Fitting an antibody to the leucines and arginines of an HPr domain

How does one binding surface satisfy both oily and charged side chains? This site on an HPr domain-containing protein from Thermoactinomycetaceae posed that problem, with leucines and valines lying close to arginines and a glutamate. Nonpolar groups gain from being covered, while charged groups pay for losing water unless a suitable partner replaces it. All the structures and binding outcomes described here were computed, and none was measured.

The target sequence: MPVRKKRNFTIRAKPSLREVTQFVETARRYSSHIMVCHGKITANSKGLLGLVSLFVGVESGDQLVLTAAGPDAEQALKQLSDFFHNIPIYEGTSLEASVQNEQTSR

The starting binder, an antibody Fv: VH: EVQLVESGGGLVQPGGSLRLSCAASGFIFIKYIMHWVRQAPGKGLEWVAGIISSVGFAYYADSVKGRFTISADTSKNTAYLQMNSLRAEDTAVYYCARDDNDESPNFDYWGQGTLVTVSS VL: DIQMTQSPSSLSASVGDRVTITCRASQDIRKDLAWYQQKPGKAPKLLISWASSLQSGVPSRFSGSGSGTDFTLTISSLQPEDFATYYCQQNLRILTTFGQGTKVEIK

Here is the predicted structure of the unmutated complex.
């Protein structure tokens, strides 16, 4: 029986956009419906567009809220809330994020 | 209603450059991921690149990384593919497609394609 | 990363036949799989998303099934307009990949 679960966590370092894509891919492994909330902004954890847009506005020290409903919700929340603790710290200054953000042309 | 129109294909020599355009209409452009997919003559589909135009986030297949650049102009509802250091194996019909996004990523609308031929 | 392998590479069948095309992923992609139809000289057309969800306007003779690594596209009663090449596509990874295609010829 699916249950709604909730988990709060504090972002320690702003993730790169590459790390956000890895978060999305991790979330897609779970069958539960998982939402990420930052203030008034909510995004589906399995949707690349919405989640990238959400994380652009996230800064170090911000609070995020995960919610999940489904048979694997608790496992999903634990894995995803722990995700950013396992990201290399120097990657918070990632050259990839800077280059990717400058791909827009005229 | 929804339309995607590619242009800019043609004949180009190896090592040359070419810029493709994909003009979009009939939908809110920034709410979709725009993609390029190519198909070599007699071959299957190969995904090339995608872009989230609202923030300029672009990503690429390994086969084109470093040589191709996807970009977008949201004021013109247009995506671009700048192709540099072209090789014979880049010869293909290039399609643009929009990604219906989030929980069910899929390419629900495609353009007609534009042919790129890389030949001496 | 994720390889998508279709079977068969081509097939011939008669109008009214039941046709089955398979797609195998090199790793578990859950239900993040789409099917496309491409007629000669035309762009691909999305038929099925999420392994089994039929797109609006697609005839009900098309159906999809599977999860994990093994997927099928079925045409319950083949029609002359179904002559085309069919592609599967995984969308679990951001770097999406297509199968090599299955060409269906009408006798």
């Amino acid at each position: 029986m699916p249950v709604r679960k909730k988990r709060n966590f504090t972002i320690r370092a702003k993730p790169s956009l590459r790390e956000v894509t890895q978060f999305v891919e991790t979330a897609r492994r779970y069958s539960s419906h998982i939402m990420v909330c930052h203030g008034k902004i909510t995004a589906n954890s399995k949707g690349l567009l919405g989640l990238v847009s959400l994380f652009v506005g996230v800064e170090s020290g911000d609070q995020l809220v995960l919610t999940a409903a489904g048979p694997d919700a608790e496992q999903a929340l634990k894995q995803l809330s722990d995700f950013f603790h396992n990201i290399p710290i120097y990657e918070g200054t990632s050259l990839e994020a800077s280059v990717q953000n400058e791909q827009t042309s005229r | 209603e929804v339309q995607l129109v590619e242009s800019g294909g043609g004949l180009v020599q190896p090592g040359g450059s070419l810029r493709l355009s994909c003009a979009a209409s009939g939908f809110i452009f920034i709410k979709y991921i725009m993609h390029w997919v190519r198909q070599a003559p007699g071959k299957g589909l190969e995904w090339v690149a995608g872009i989230i135009s609202s923030v300029g986030f672009a990503y690429y297949a390994d086969s084109v990384k470093g040589r191709f650049t996807i970009s977008a102009d949201t004021s013109k509802n247009t995506a671009y593919l700048q192709m540099n250091s072209l090789r014979a194996e880049d010869t293909a019909v290039y399609y643009c497609a929009r990604d219906d996004n989030d929980e069910s990523p899929n390419f629900d609308y495609w353009g007609q394609g534009t042919l790129v031929t890389v030949s001496s | 990363d994720i390889q998508m392998t279709q079977s068969p590479s081509s097939l011939s069948a008669s109008v009214g036949d039941r046709v089955t095309i398979t797609c195998r992923a090199s790793q578990d992609i859950r239900k993040d799989l789409a099917w496309y139809q491409q007629k000669p000289g035309k762009a691909p057309k999305l038929l099925i998303s999420w392994a089994s969800s039929l797109q609006s306007g697609v005839p009900s003779r098309f159906s999809g099934s599977g999860s994990g690594t093994d997927f099928t596209l079925t045409i319950s009663s083949l029609q002359p307009e179904d002559f085309a090449t069919y592609y599967c596509q995984q969308n679990l990874r951001i770097l999406t990949t297509f199968g090599q295609g299955t060409k269906v010829e009408i006798k």

Binder residues carry H: for the heavy chain or L: for the light chain, and target residues have no prefix. Numbering runs sequentially along each chain and follows no antibody scheme.

In the starting model, the heavy chain covered a nonpolar patch made of Leu17, Leu48, Leu49, Val52 and Val56, while the light chain met the helix bearing Glu25, Arg28 and Arg29. Each step made a substitution in the working design, meaning the best one so far, and was judged against it.

Step 1. Carrying valine in place of L:Ile94, the binder was probably a stronger one than the starting design. This CDR-L3 residue sat where the nonpolar and charged regions meet. Like isoleucine, valine packed against Thr21, Glu25 and Leu48 and kept a backbone hydrogen bond to Glu25. Elsewhere, H:Glu103 lost its hydrogen bond to Asn44, and L:Arg30 came near the similarly charged Lys46. These contacts do not explain the gain, though a branched side chain one carbon smaller may have fitted more easily. The variant became the working design.

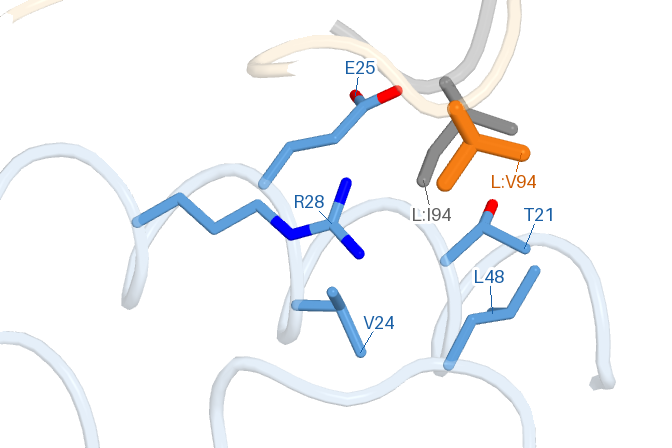
Valine in place of L:Ile94 beside Thr21, Glu25 and Leu48, with the old side chain in gray, the new one in orange and target residues in blue. In every panel, a dashed line is a polar contact in that particular model; the description keeps to bonds found in a majority of the models.

Step 2. Applied to this binder, tyrosine in place of H:Ile33 was predicted to be highly detrimental to binding. The isoleucine, in CDR-H1, had rested against Leu48 and Leu49. The variant could not be placed reliably on the target, so its contacts are unknown. Plausibly, a large ring with a polar tip did not fit a space suited to a compact aliphatic group.

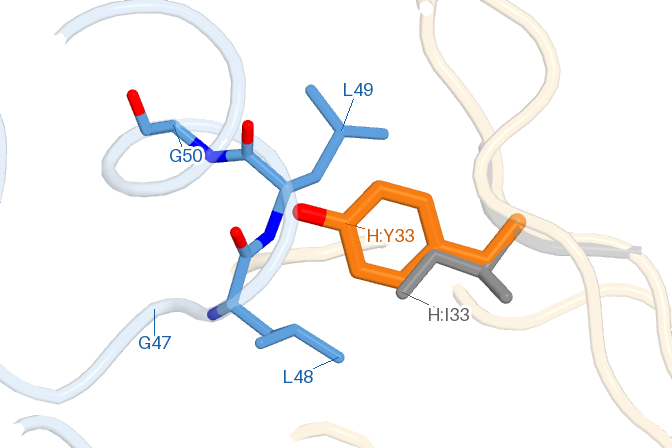
Tyrosine in place of H:Ile33 near Leu48 and Leu49, with the variant laid onto the earlier design's pose.

Step 3. With leucine in place of H:Lys31, affinity probably sank far below that of the working design. Both side chains only grazed Leu49 from CDR-H1, so the added nonpolar character brought no real packing, and the binder shifted on the target. Such a faint contact leaves the size of the loss unexplained.

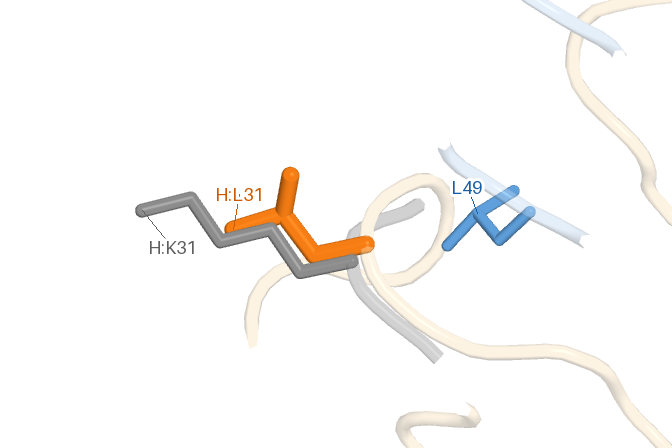
Leucine in place of H:Lys31, shown with Leu49.

Step 4. Carrying isoleucine in place of H:Phe57, the binder was probably much weaker than the working design. The CDR-H2 phenylalanine had lain against Leu17 and Val52. Isoleucine reached both, along with Val99 near the target's C-terminus, but the pose moved. L:Arg30 also left Lys46 and hydrogen-bonded to the backbone of Arg29. Since these seemingly helpful changes accompanied a large loss, the flat ring may have supplied a fit that a branched chain could not copy.

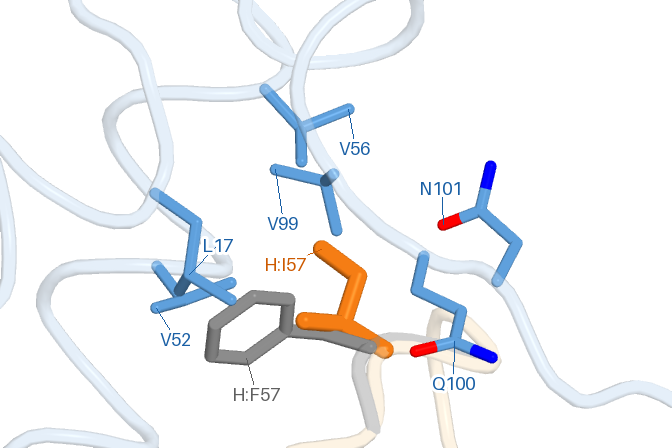
Isoleucine in place of H:Phe57 among Leu17, Val52 and Val99, with the old binder laid onto the new pose.

Step 5. Tryptophan in place of H:Phe57 was predicted to be detrimental to binding, though less so than isoleucine. The larger ring kept Leu17 and Val52 and added Leu48, and again the binder moved. Together, the two substitutions suggested that this spot preferred an aromatic ring of about phenylalanine's size. Touching more of the target did not imply a better fit.

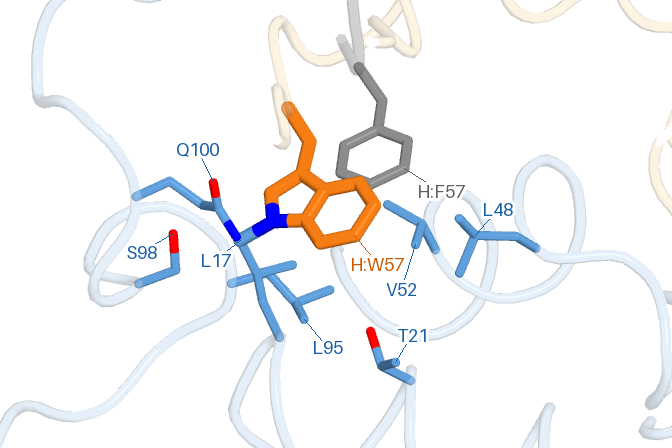
Tryptophan in place of H:Phe57, shown with Leu17, Thr21, Leu48 and Val52.

Step 6. The affinity of the variant with tyrosine in place of L:Val94 probably fell far below that of the working design. Valine's packing on Thr21, Glu25 and Leu48 disappeared, as did its backbone hydrogen bond, and tyrosine lay against Arg18 in a shifted pose. The disruption spread: H:Ile33 and H:Tyr59 lost Leu48, and L:Asp28 lost its backbone bond to Arg29. The ring was apparently too bulky to sit here without displacing both chains.

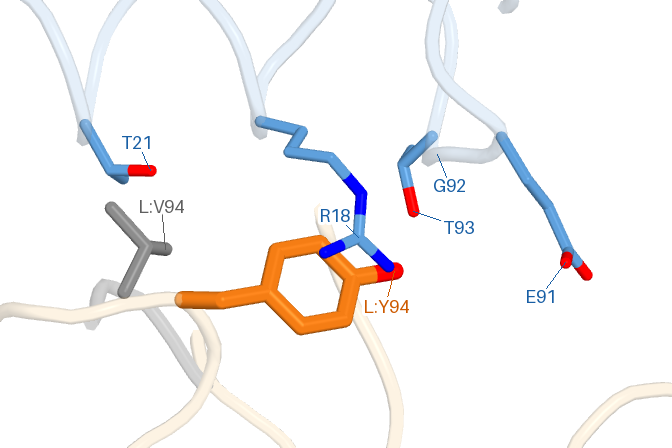
Tyrosine in place of L:Val94 near Arg18 and Thr21, with the old binder laid onto the new pose.

Step 7. With histidine in place of L:Val94, the binder was probably far weaker than the working design. Histidine kept the backbone bond to Glu25 and made a further hydrogen bond to that residue, while L:Arg30 gained one to the backbone of Arg29. However, the packing on Thr21, Glu25 and Leu48 was gone. The new polar contacts seemingly could not repay the loss of close nonpolar cover.

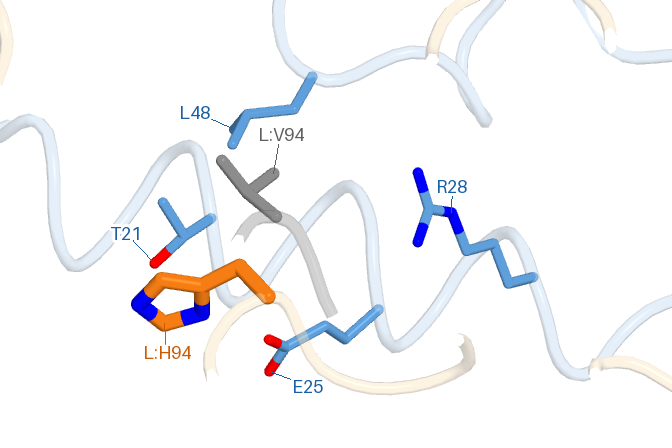
Histidine in place of L:Val94, shown with Thr21, Glu25, Arg28 and Leu48.

Step 8. Applied to the working design, serine in place of H:Ile33 was predicted to harm binding severely. As with tyrosine, no dependable arrangement of the complex emerged. Serine is small and polar, and would presumably leave Leu48 and Leu49 poorly covered where isoleucine had packed against them. Losses with both a larger and a smaller residue pointed to a need for a medium-sized nonpolar side chain.

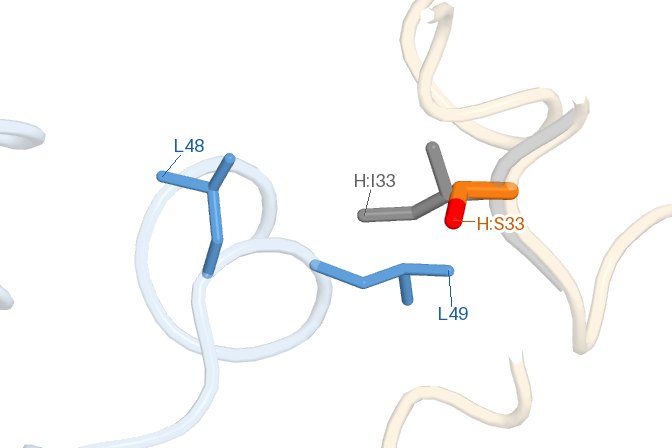
Serine in place of H:Ile33 near Leu48 and Leu49, with the variant laid onto the earlier design's pose.

Step 9. With threonine in place of L:Val94, affinity probably dropped far below the working design's. Threonine has nearly valine's shape, with a hydroxyl replacing a methyl. It retained Thr21, Leu48 and the backbone bond to Glu25, but stopped packing against that glutamate, and L:Arg30 moved away from Ser31 and Lys46. The likely cost was a hydroxyl shielded from water in nonpolar surroundings. Across the variants tried, this position appeared to need a side chain that was both compact and nonpolar, so valine stayed.

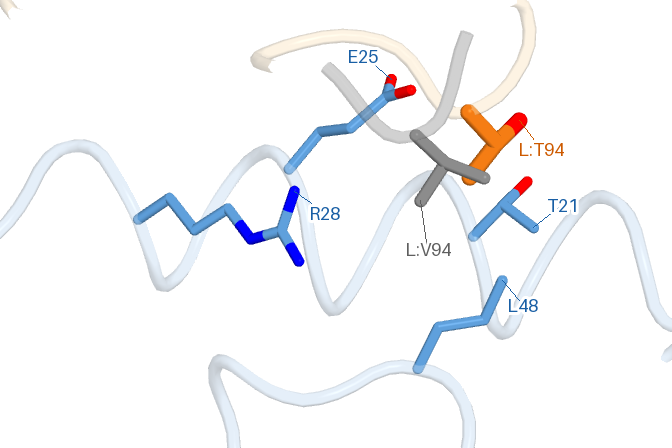
Threonine in place of L:Val94, shown with Thr21, Glu25, Arg28 and Leu48.

Step 10. Carrying tyrosine in place of L:Asp32, the binder was probably much stronger than the working design. The CDR-L1 aspartate had only brushed Arg28, despite their opposite charges, whereas tyrosine packed against it. An aromatic face can cover arginine's aliphatic stem and interact favorably with its flat, charged end, which may explain the gain. L:Arg30 also formed a hydrogen bond to the backbone of Arg28, and H:Glu103 regained its packing and hydrogen bond with Asn44. This variant became the working design, with L:Val94 retained.

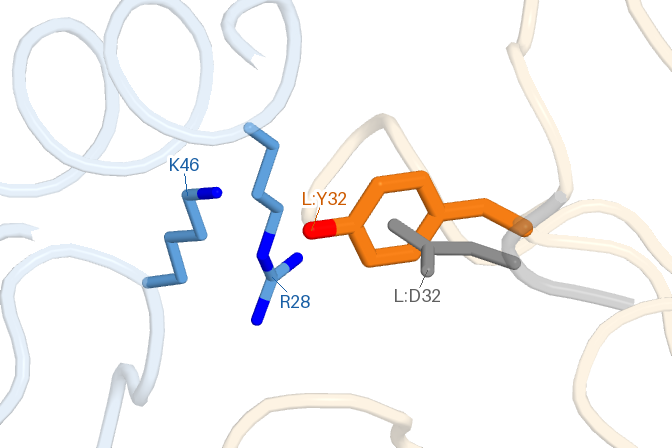
Tyrosine in place of L:Asp32, shown with Arg28 and Lys46.

Step 11. Tyrosine in place of L:Asp28 was predicted to be neutral for binding. This CDR-L1 position held Arg29 through a backbone hydrogen bond, which survived the substitution, and the ring found nothing to pack on. H:Asn101 gained contact with Leu49 and L:Arg30 with Tyr30, while L:Gln27 lost its hydrogen bond to Arg29. The side chain probably mattered little because the backbone made the contact. The aspartate was kept.

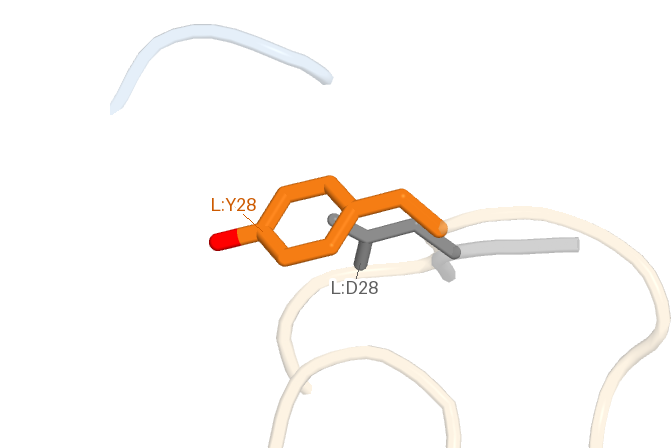
Tyrosine in place of L:Asp28, with no target residue close enough to be drawn.

Step 12. The affinity of the variant with leucine in place of H:Val55 probably stayed level with the working design's. From CDR-H2, valine had touched Val56, and the longer leucine also reached Val52 and Ser53. CDR-H3 picked up packing on Leu49, Lys46 and Arg28, but H:Phe57 lost Thr21. This edge of the nonpolar patch seemed to accept either side chain without rewarding the extra reach, and valine remained.

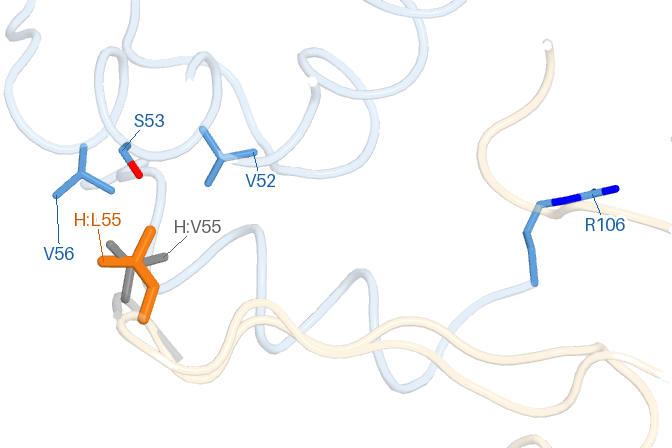
Leucine in place of H:Val55, shown with Val52, Ser53 and Val56.

Step 13. With tyrosine in place of L:Asn91, the binder was probably no different in strength from the working design. Both residues hydrogen-bonded to Arg28 through the CDR-L3 backbone. The pose shifted and H:Phe57 lost Thr21, while the new ring added no packing. As in step 11, a backbone contact apparently tolerated a very different side chain. The substitution was not carried forward.

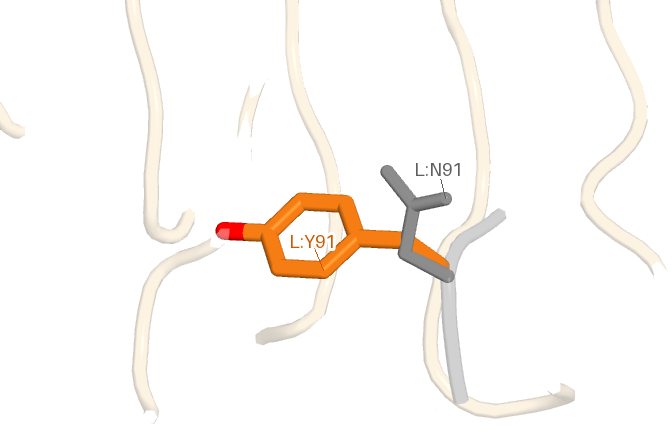
Tyrosine in place of L:Asn91, with no target residue near enough to appear.

Step 14. Applied to this binder, aspartate in place of H:Asn101 was predicted to leave binding about the same. In CDR-H3, asparagine had hydrogen-bonded to Arg28 and packed on Leu48. Aspartate formed a salt bridge with Arg28, packed on Gly47 and Leu48, and hydrogen-bonded to the backbone of Leu48 and Leu49, while H:Glu103 lost its packing on Asn44. The cost of stripping water from a carboxylate may have cancelled the richer bonding. Asparagine stayed.

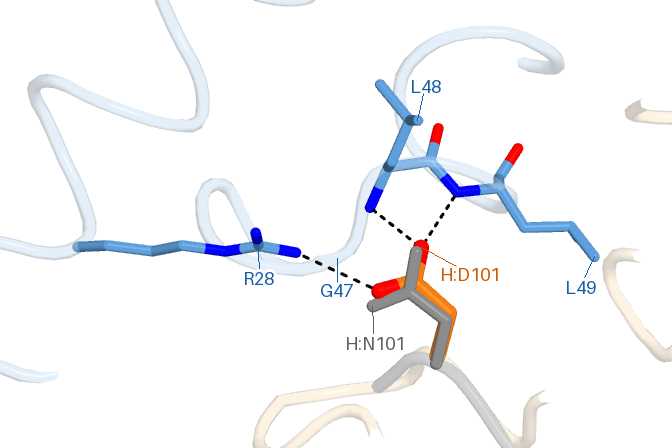
Aspartate in place of H:Asn101, shown with Arg28, Gly47, Leu48 and Leu49.

Step 15. With leucine in place of H:Gly56, affinity probably matched that of the working design. Neither residue made lasting contact with the target from this point in CDR-H2, although H:Glu103 gained packing on Lys46. A nonpolar side chain presumably offers little when it has no surface to cover, and the glycine was retained.

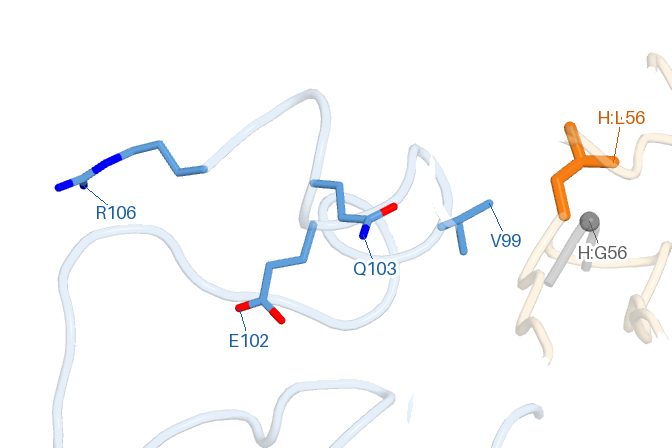
Leucine in place of H:Gly56, shown with Val99, Glu102, Gln103 and Arg106.

Step 16. Carrying phenylalanine in place of H:Tyr59, the binder was probably about as strong as the working design. The CDR-H2 tyrosine had packed on Leu48, but without its hydroxyl the ring made no persistent contact. H:Phe57 also lost Thr21, and L:Val94 stopped packing on Glu25. These contacts may have been marginal, or Leu48 may have had enough cover from other residues. The working design kept tyrosine.

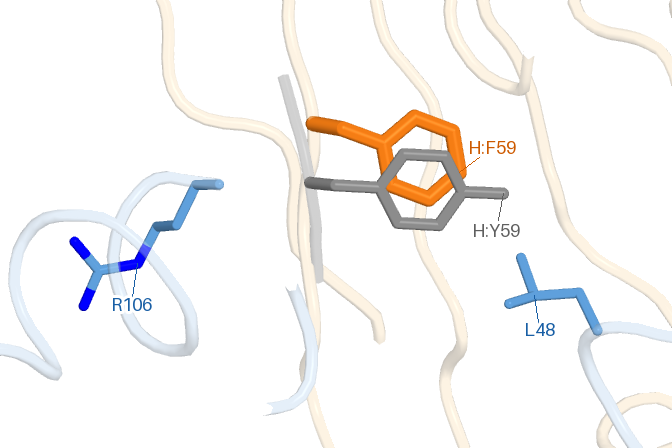
Phenylalanine in place of H:Tyr59, shown with Leu48 and Arg106.

Step 17. Glycine in place of H:Glu103 was predicted to have no clear effect on binding. The CDR-H3 glutamate had hydrogen-bonded to His33 and Asn44 and packed on the latter. Glycine merely skimmed Asn44, Lys46 and Gly47, while H:Pro105 gained packing on Arg28. The lost bonds were perhaps worth little more than those the same groups could make with water. This substitution was also left out.

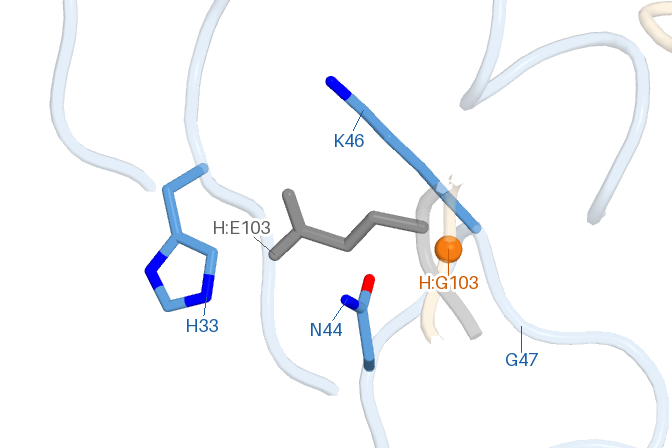
Glycine in place of H:Glu103, shown with His33, Asn44, Lys46 and Gly47.

The best design overall was the one from step 10, with valine in place of L:Ile94 and tyrosine in place of L:Asp32. It was predicted to bind far better than the starting design, and its interface was modelled with confidence.

Its sequence: VH: EVQLVESGGGLVQPGGSLRLSCAASGFIFIKYIMHWVRQAPGKGLEWVAGIISSVGFAYYADSVKGRFTISADTSKNTAYLQMNSLRAEDTAVYYCARDDNDESPNFDYWGQGTLVTVSS VL: DIQMTQSPSSLSASVGDRVTITCRASQDIRKYLAWYQQKPGKAPKLLISWASSLQSGVPSRFSGSGSGTDFTLTISSLQPEDFATYYCQQNLRVLTTFGQGTKVEIK

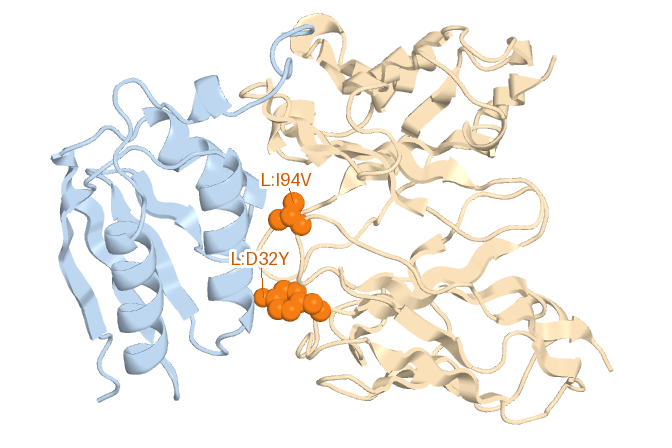
The whole final complex, with the target in pale blue, the binder in pale orange and the side chains that differ from the start as orange spheres.

For this target, the predictions favored closely fitted nonpolar side chains on the leucine patch and an aromatic ring against Arg28. That meant isoleucine at H:33 against Leu48 and Leu49, phenylalanine at H:57 against Leu17 and Val52, valine at L:94 between Thr21, Glu25 and Leu48, and tyrosine at L:32 on the arginine. H:Ile52 on the nonpolar patch, the salt bridge from L:Arg93 to Glu25, and the contacts of L:Arg30 and L:Leu92 with Arg28 and Arg29 were also part of the modelled interface, though those residues were never varied.

The predictions argued against polar or bulky residues at H:33 and L:94, against trading H:Phe57 for a branched chain or a larger ring, and against leucine at H:31. They tolerated the changes tried at L:28 and L:91, where the backbone made the contact, and at H:55, H:56, H:59, H:101 and H:103. Extra hydrogen bonds or a new salt bridge did not in themselves raise predicted affinity, and the large gain came where a ring had a target side chain to lie against.